Editing an antibody against a Bacillales ABM domain protein

The target, an ABM domain-containing protein from Bacillales: MSQFSLFGKFTVEEENRDLLADILLEAAESMKEQEACEVYIVSVSESEADAVYVYETWRDEEAHQASLSLEVTQKLISRAKPIITGMERIQSLKTLGGKGV

The starting antibody Fv, heavy and light variable domains: VH: DVQLQESGPSLVKPSQTLSLTCSVTGDSKISGPWSWIRKFPGNRLEYMGFVLLRGAAYYNPSLKSRISITRDTSKNQYYLDLNSVTTEDTATYYCANILEGYWGQGTLVTVSA VL: DIVLTQSPATLSVTPGNSVSLSCRASQSVDDDLHWYQQKSHESPRLLIKYADELESGIPSRFSGSGSGTDFTLSINSVETEDFGMYFCQQINSLPYTFGGGTKLEIK

Here is the predicted structure of the unmutated complex.
Amino acid sequence: MSQFSLFGKFTVEEENRDLLADILLEAAESMKEQEACEVYIVSVSESEADAVYVYETWRDEEAHQASLSLEVTQKLISRAKPIITGMERIQSLKTLGGKGV
Amino acid sequence: DVQLQESGPSLVKPSQTLSLTCSVTGDSKISGPWSWIRKFPGNRLEYMGFVLLRGAAYYNPSLKSRISITRDTSKNQYYLDLNSVTTEDTATYYCANILEGYWGQGTLVTVSA
Amino acid sequence: DIVLTQSPATLSVTPGNSVSLSCRASQSVDDDLHWYQQKSHESPRLLIKYADELESGIPSRFSGSGSGTDFTLSINSVETEDFGMYFCQQINSLPYTFGGGTKLEIK
């Protein structure tokens, strides 16, 4: 079965990038308890001091949708909302396979 | 269940640093933010700041040059340092996880000559 | 900073009657508003989260309503254990802020 992946970008004021990265990395640690979440990667670019990127892979799109109701996701939203200045889903993807999946 | 307990001095002299410790016991996996809040005489509450498990911190701009919030994850302890205190810093100090609704019992700190 | 204005400052009530406490925000906080009770010499106790979600272990006589800028905490049939201070808190924007409180006292 193909998996569902998404690639997203959050923007913040530059002084808050480390704060957002920490929030997202704590969410990533919590995802170790979510069997439907296969990949949850938090990244920054040295050329973009105001952005944090997240790449996620879920068993299917329904599993990702269900994750939005999880307590861990609601806590992530509550913690991030006060500091984010924008968010963008760069792409939703049908993941065909590969190393690490 | 999670329990939070503040410890530290109850009396601090003006110009000194107020240093408090928050000890967290119980469920070991509750992540931050771990906050410090103070309640002044007259029941006014002020959010001071927080620290996240990985070490990033937020400070209320009203306190930014005087405040430090840090942690020691191996001890499940969170620390408040407030520099250059005045009598205006007399308050009951709480540690809390306000998103989860967990608060310590609070500790009264009096700043007096 | 978002200012939360609570009214009335003091509310005197006979046990058994119902009351409503107001919290008004200086700008929209969506539903990111909590209600706390604090009795003398105790820490704050979370009653309502996210405007209308009753916290586990809190009696059903407590309820919350509102969104945006106007919020209400309701207590149906006040009991003697309910007397004390009540605070609203917004968690929509940093720094988080608290209302000035409403004192609920016996009439």

The site lies on the target's helices. One stretch offers Leu19, Ile23 and the acidic Asp22 and Glu26; another offers Pro82 and the basic Lys75, Arg79 and Lys81. Numbering is sequential along each chain, not by an antibody scheme. Antibody positions are marked heavy-chain or light-chain, and the residues they contact belong to the target. All structures and effects on binding here are computed predictions, not laboratory measurements. Each design is compared with the incumbent, the best so far, which at first is the starting antibody.

What happens with light-chain L94K/Y96P, where both original CDR-L3 residues rest against Pro82? The result is a large predicted loss, and the antibody cannot be placed reliably on the target. Adding a charge and removing an aromatic ring may spoil the nonpolar cover over Pro82, though either edit could be responsible.

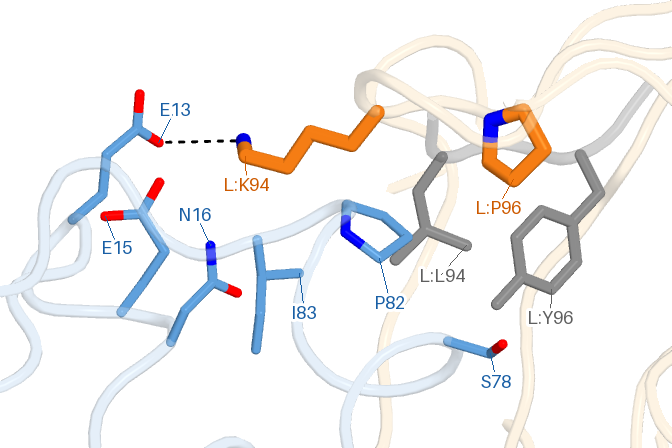
Light-chain L94K/Y96P near target Ser78, Pro82 and Ile83, with old side chains gray, new ones orange and target residues blue. Each close-up shows one of several predicted models, with close polar atoms joined by dashes; the text follows the consensus of the predictions, so the two can differ.

How does heavy-chain R54K with light-chain D30E fare? Arg54 in CDR-H2 lies against Asp22 and Leu25 and forms a salt bridge with Asp22, while Asp30 in CDR-L1 pairs with Lys81. The design is inferior by the score. Glu30 keeps its salt bridge, but Lys54 trades its own for a backbone hydrogen bond to Asp22. Arginine's broad, branched tip may reach the carboxylate in a way lysine cannot.

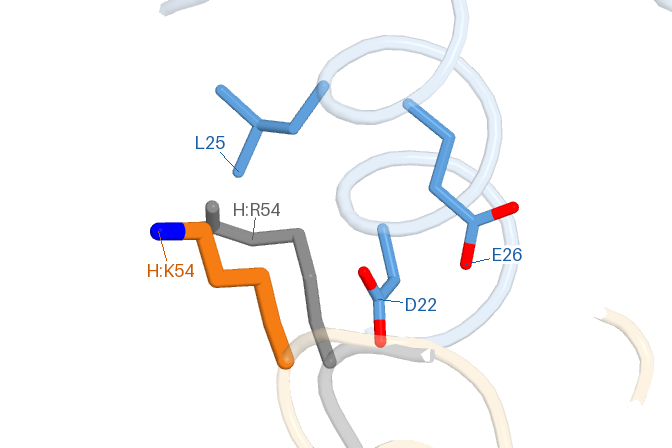
Heavy-chain R54K beside target Asp22, Leu25 and Glu26.

What about heavy-chain L53V/A57Q in CDR-H2? Leu53 meets Glu26 with its side chain and a backbone hydrogen bond, and Ala57 only grazes Leu19. The score is essentially unchanged, so the incumbent stays. Val53 keeps just the backbone bond, Gln57 finds no lasting partner, and light-chain Tyr50 loses its hydrogen bond to Ser78. The leucine side chain seems to contribute little.

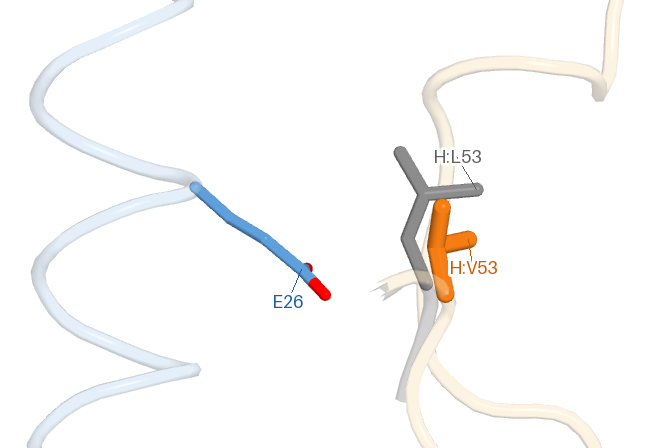
Heavy-chain L53V next to target Glu26.

What follows from heavy-chain L52K/A56S? Leu52 nestles among Leu19, Asp22 and Ile23, while Ala56 touches Leu19 and Asp22 and bonds to the latter through its backbone. The pair is expected to hurt badly, and no dependable binding arrangement emerges. Lysine is the likelier cause, since it would put a charge against a largely nonpolar patch.

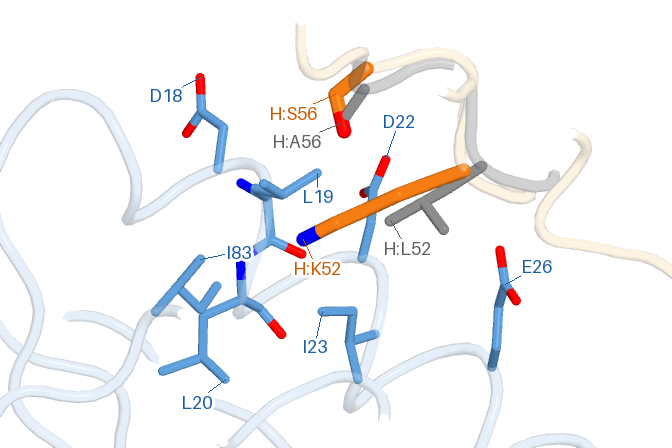
Heavy-chain L52K/A56S overlaid on the incumbent's pose, near target Leu19, Asp22 and Ile23.

Where does heavy-chain P33E/G55Y lead, given that Pro33 in CDR-H1 leans on Arg79 and Gly55 merely brushes Asp22? It comes out about level by the score and is not kept. Glu33 adds a salt bridge to Arg79, the heavy-chain Gly32 backbone bonds to Glu26, and Tyr55 remains peripheral. The contacts do not explain why these additions bring no predicted gain.

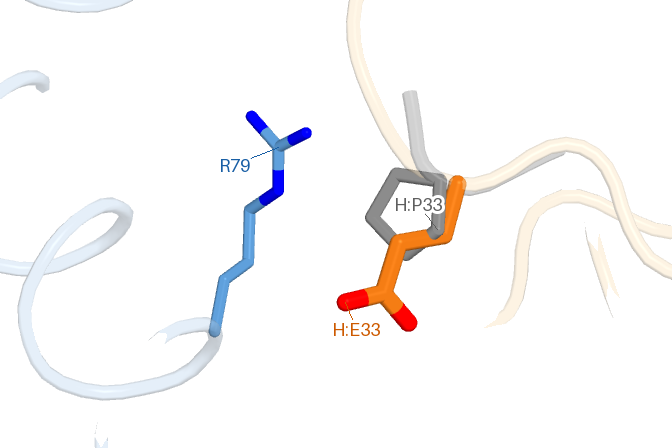
Heavy-chain P33E beside target Arg79.

How does the interface respond to heavy-chain L52F/L99K? Leu52 sits on the patch around Leu19 and Ile23, and Leu99 in CDR-H3 lies along Arg79. The design is far inferior by the score, with no trustworthy placement. Phenylalanine may be too bulky for the patch, and lysine may be repelled by Arg79; the two effects cannot be separated.

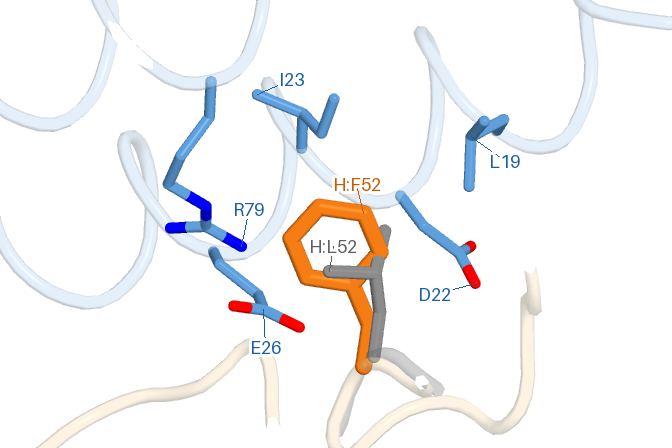
Heavy-chain L52F overlaid on the incumbent's pose, near target Leu19, Asp22 and Ile23.

What comes of heavy-chain L53Q/E100Y? Leu53 contacts Glu26, and Glu100 in CDR-H3 pairs with Lys75 while sitting close to the like-charged Glu71. This is a predicted loss. Gln53 retains the backbone bond, and Tyr100 simply rests against Lys75. Since position 53 tolerated valine, the missing salt bridge is the more plausible cost.

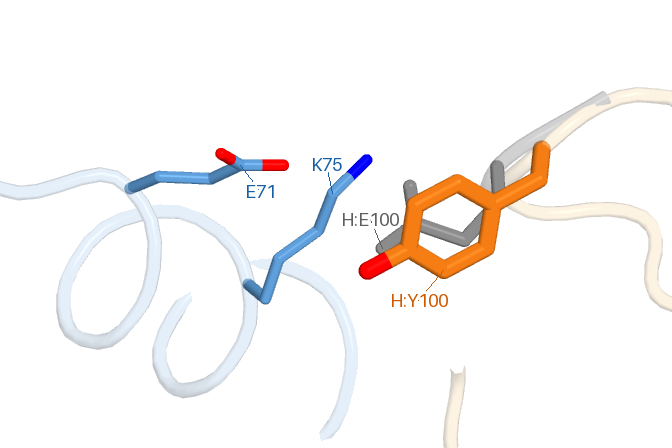
Heavy-chain E100Y with target Glu71 and Lys75.

What is the effect of heavy-chain Y58R with light-chain Y96F, replacing a tyrosine that skims Leu19 and another that lies on Pro82? The score falls sharply, and the antibody's position becomes uncertain. The original contacts offer little explanation. Either tyrosine might support the surrounding loops, as residues near the junction of the two chains often do.

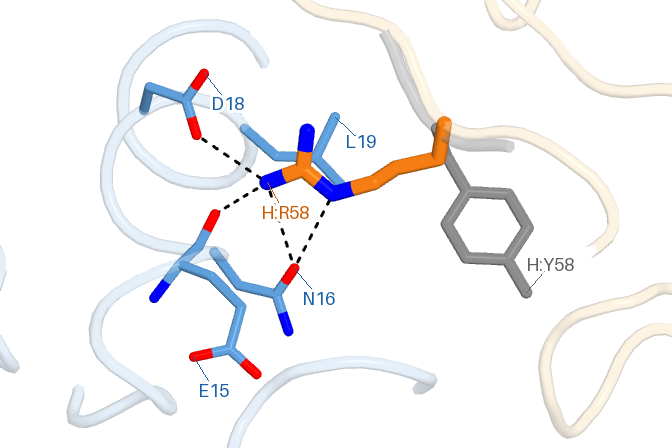
Heavy-chain Y58R near target Glu15, Asn16, Asp18 and Leu19.

How does heavy-chain R54N/E100T compare, when the original residues form salt bridges with Asp22 and Lys75 respectively? It is a large predicted loss, without a credible docked structure. Both replacements are short and neutral, so the design probably gives up charge pairing on both stretches of the site at once.

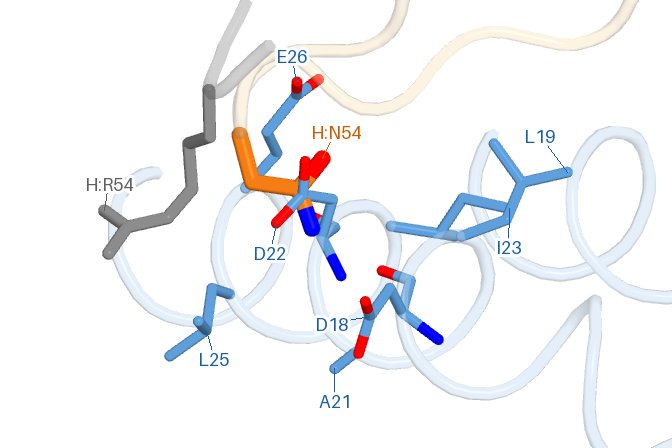
Heavy-chain R54N overlaid on the incumbent's pose, near target Asp22, Leu25 and Glu26.

What does heavy-chain G32N/A56S do? Gly32 in CDR-H1 hardly reaches Glu26 and Arg79, and Ala56 sits against Leu19 and Asp22. The design is superior by the score and becomes the incumbent. Asn32 hydrogen-bonds to Glu26 and engages Arg79 by packing and a backbone bond, while Ser56 keeps alanine's contacts and adds a hydrogen bond to Asp22. The heavy-chain Arg54 backbone also bonds to Glu26, though light-chain Tyr50 lets go of Ser78. Small polar groups appear to suit these acids, and serine's presence here further implicates L52K in the earlier loss.

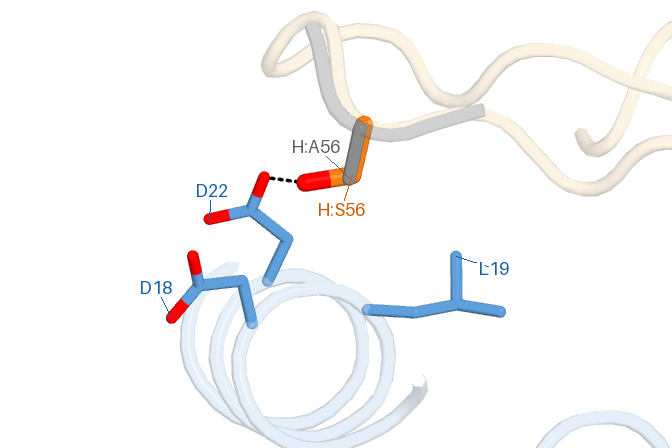
Heavy-chain A56S with target Asp18, Leu19 and Asp22.

What happens when heavy-chain F50K joins light-chain D32Q? Phe50 covers Leu19, and Asp32 in CDR-L1 forms a salt bridge with Lys81. The edits are expected to hurt severely, and the model settles on no convincing complex. One sets a charge against a hydrophobic residue and the other removes a charge pair, so both are plausible causes.

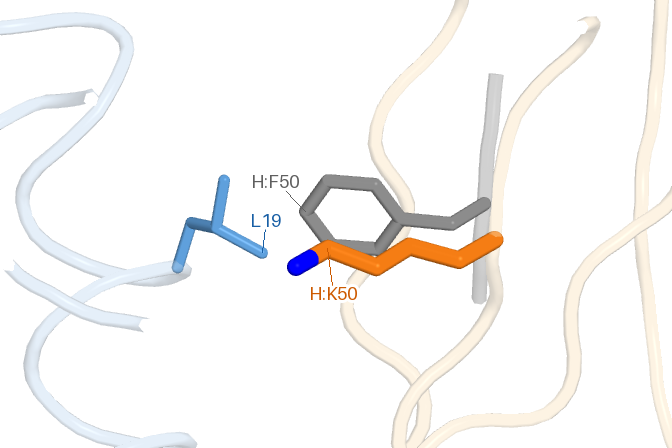
Heavy-chain F50K beside target Leu19.

What about heavy-chain N32W/L53N, where Asn32 spans Glu26 and Arg79 and the Leu53 backbone bonds to Glu26? There is no real predicted change, and the incumbent stands. Trp32 preserves the hydrogen bonds and adds packing against Ile23 and Glu26, while Asn53 is left with only a glancing contact. Position 32 seems to have room for a large ring, although opposing effects could be cancelling.

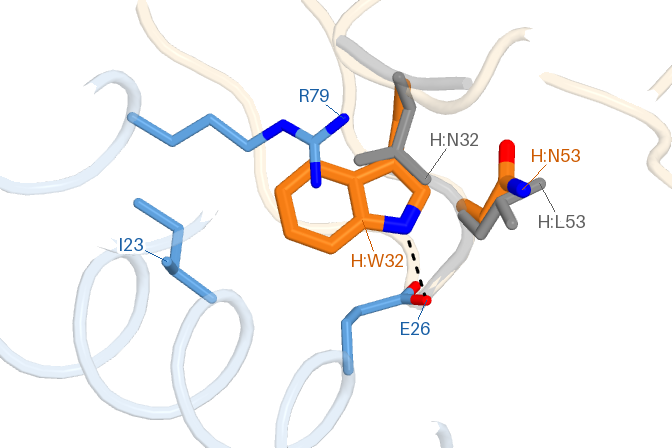
Heavy-chain N32W/L53N with target Ile23, Glu26 and Arg79.

How does heavy-chain P33Q/E100D turn out? Pro33 rests on Arg79, and Glu100 pairs with Lys75 close to Glu71. It is a large predicted gain, and both edits are carried forward. Gln33 adds a hydrogen bond to Arg79, and the shorter Asp100 holds Lys75 without the close approach to Glu71. Heavy-chain Ser31 now touches Arg79 and light-chain Tyr50 regains Ser78, while the heavy-chain Arg54 backbone releases Glu26. Reduced repulsion and the new bonding may both contribute.

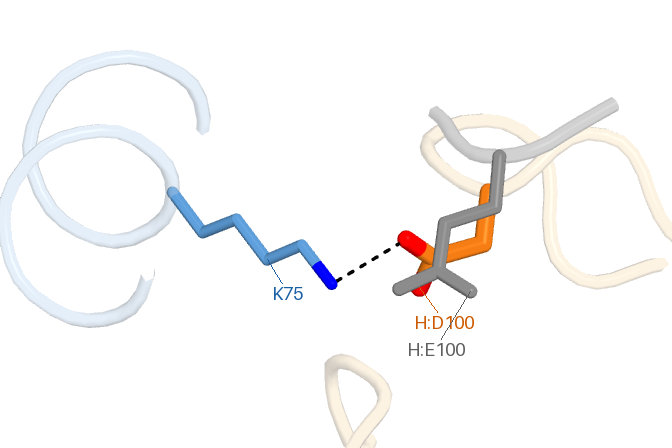
Heavy-chain E100D beside target Lys75.

What does heavy-chain R54K with light-chain D32N do in this setting? Arg54 lies across Asp22, Leu25 and Glu26, bridging to Asp22, and Asp32 pairs with Lys81. The design is inferior by the score. Lys54 again makes no salt bridge, and Asn32 scarcely meets Lys81. Light-chain Asn92 picks up a hydrogen bond to Lys81, which apparently cannot replace the lost charge pairing.

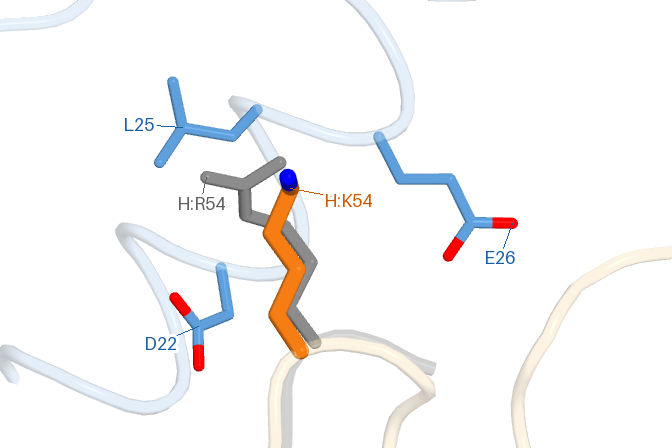
Heavy-chain R54K with target Asp22, Leu25 and Glu26.

What results from heavy-chain L99F/G101D in CDR-H3, where Leu99 contacts Arg79 and Gly101 has no consistent partner? The pair is expected to help, and it gives the new incumbent. Phe99 spreads across both Ser78 and Arg79, and a flat ring is a good general match for arginine. Asp101 still makes no lasting contact, although an indirect effect on the loop cannot be excluded.

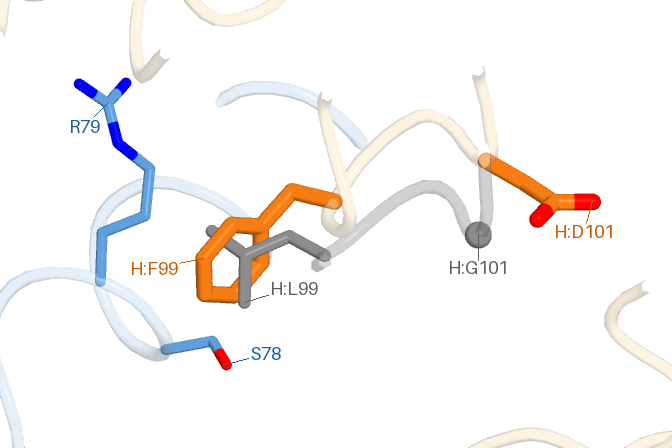
Heavy-chain L99F/G101D near target Ser78 and Arg79.

How does heavy-chain R54T/F99L fare, changing the arginine on Asp22 and Leu25 and the ring on Ser78 and Arg79? It is a predicted loss. Thr54 hydrogen-bonds to Asp22 but gives up the salt bridge and Leu25, and Leu99 reaches only Arg79. CDR-H1 also loosens: Lys29 loses a salt bridge to Glu33, Ser31 leaves Arg79, and Asn32 loses a backbone bond to Glu26. Both smaller side chains probably cover the site less well.

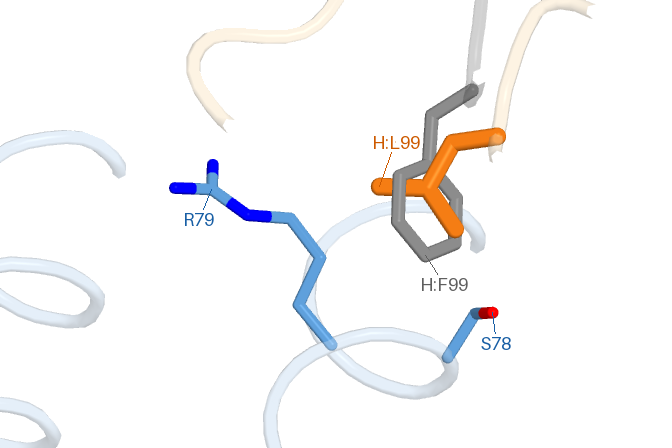
Heavy-chain F99L beside target Ser78 and Arg79.

What follows from heavy-chain G55R with light-chain L94Q, given that Gly55 just skirts Asp22 and Leu94 sits on Pro82? The edits are expected to hurt. Arg55 finds no stable partner, although Gln94 touches Pro82 and Ile83 and makes a backbone-to-backbone bond with Pro82. On the heavy chain, Tyr58 gains Leu19, but Leu52 loses Ile23, Ser31 loses Arg79, and Asn32 loses its backbone bond to Glu26. The antibody may shift slightly, at the expense of more useful contacts.

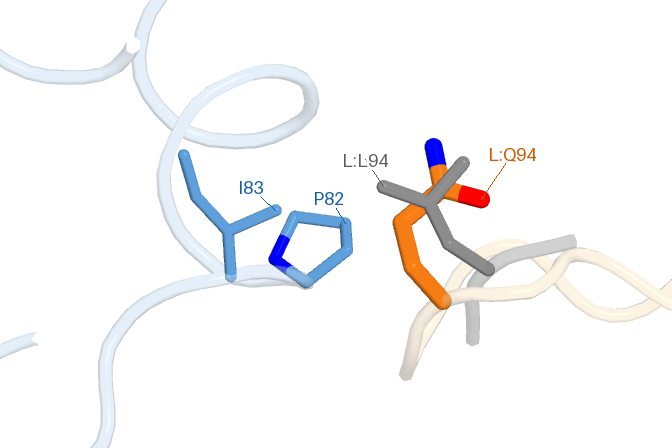
Light-chain L94Q with target Pro82 and Ile83.

What does light-chain D32E/L94K do to a design in which Asp32 pairs with Lys81 and Leu94 covers Pro82? It is far inferior by the score. Glu32 bonds to Ser78 and lies against Lys81 without a salt bridge, light-chain Asn92 hydrogen-bonds to Lys81, and Lys94 lies on Pro82 and Ile83. The longer acid seems to overshoot its partner, and lysine probably suits that nonpolar surface poorly.

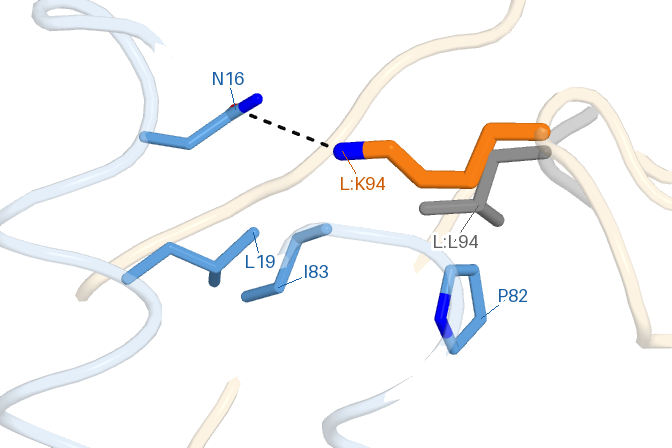
Light-chain L94K near target Leu19, Pro82 and Ile83.

The best design overall carries heavy-chain G32N/P33Q/A56S/L99F/E100D/G101D with the original light chain. It is far superior to the start by the score, and its interface is predicted with confidence.

Its sequence: VH: DVQLQESGPSLVKPSQTLSLTCSVTGDSKISNQWSWIRKFPGNRLEYMGFVLLRGSAYYNPSLKSRISITRDTSKNQYYLDLNSVTTEDTATYYCANIFDDYWGQGTLVTVSA VL: DIVLTQSPATLSVTPGNSVSLSCRASQSVDDDLHWYQQKSHESPRLLIKYADELESGIPSRFSGSGSGTDFTLSINSVETEDFGMYFCQQINSLPYTFGGGTKLEIK

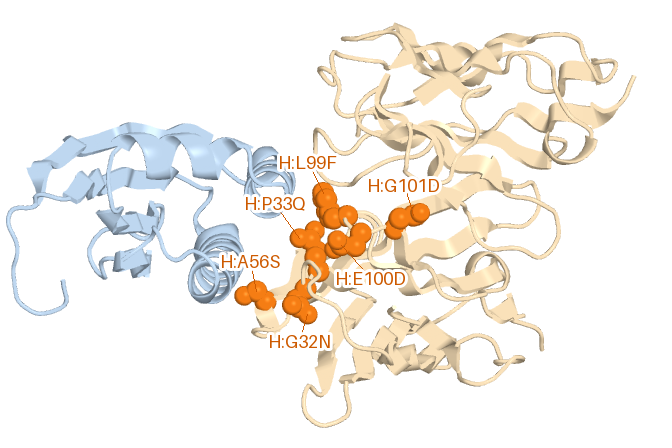
The whole final complex, with the target pale blue, the antibody pale orange and side chains that differ from the start as orange spheres.

The predictions favor a binder that matches both stretches of the site, with the caution that every edit was tested in a pair. On the acidic stretch, they favor heavy-chain Phe50 and Leu52 over Leu19 and its neighbors, Arg54 paired with Asp22, a small hydroxyl at 56, and a hydrogen-bond donor at 32 for Glu26. On the basic stretch, they favor heavy-chain Gln33 and an aromatic residue at 99 against Arg79, with a short acid at 100 that reaches Lys75 while clearing Glu71. The light chain does best with Asp30 and Asp32 at Lys81, and with Leu94 and Tyr96 retained near Pro82. Heavy-chain positions 53, 55 and 57 appear to offer little.

The predictions disfavor positive charges on the nonpolar patches or beside Arg79, extra bulk at heavy-chain 52, and neutral replacements for the residues bridging to Asp22, Lys75 and Lys81. Keeping the charge is not always enough: lysine at heavy-chain 54 and glutamate at light-chain 32 both lose their modelled salt bridges, so length and shape must fit as well.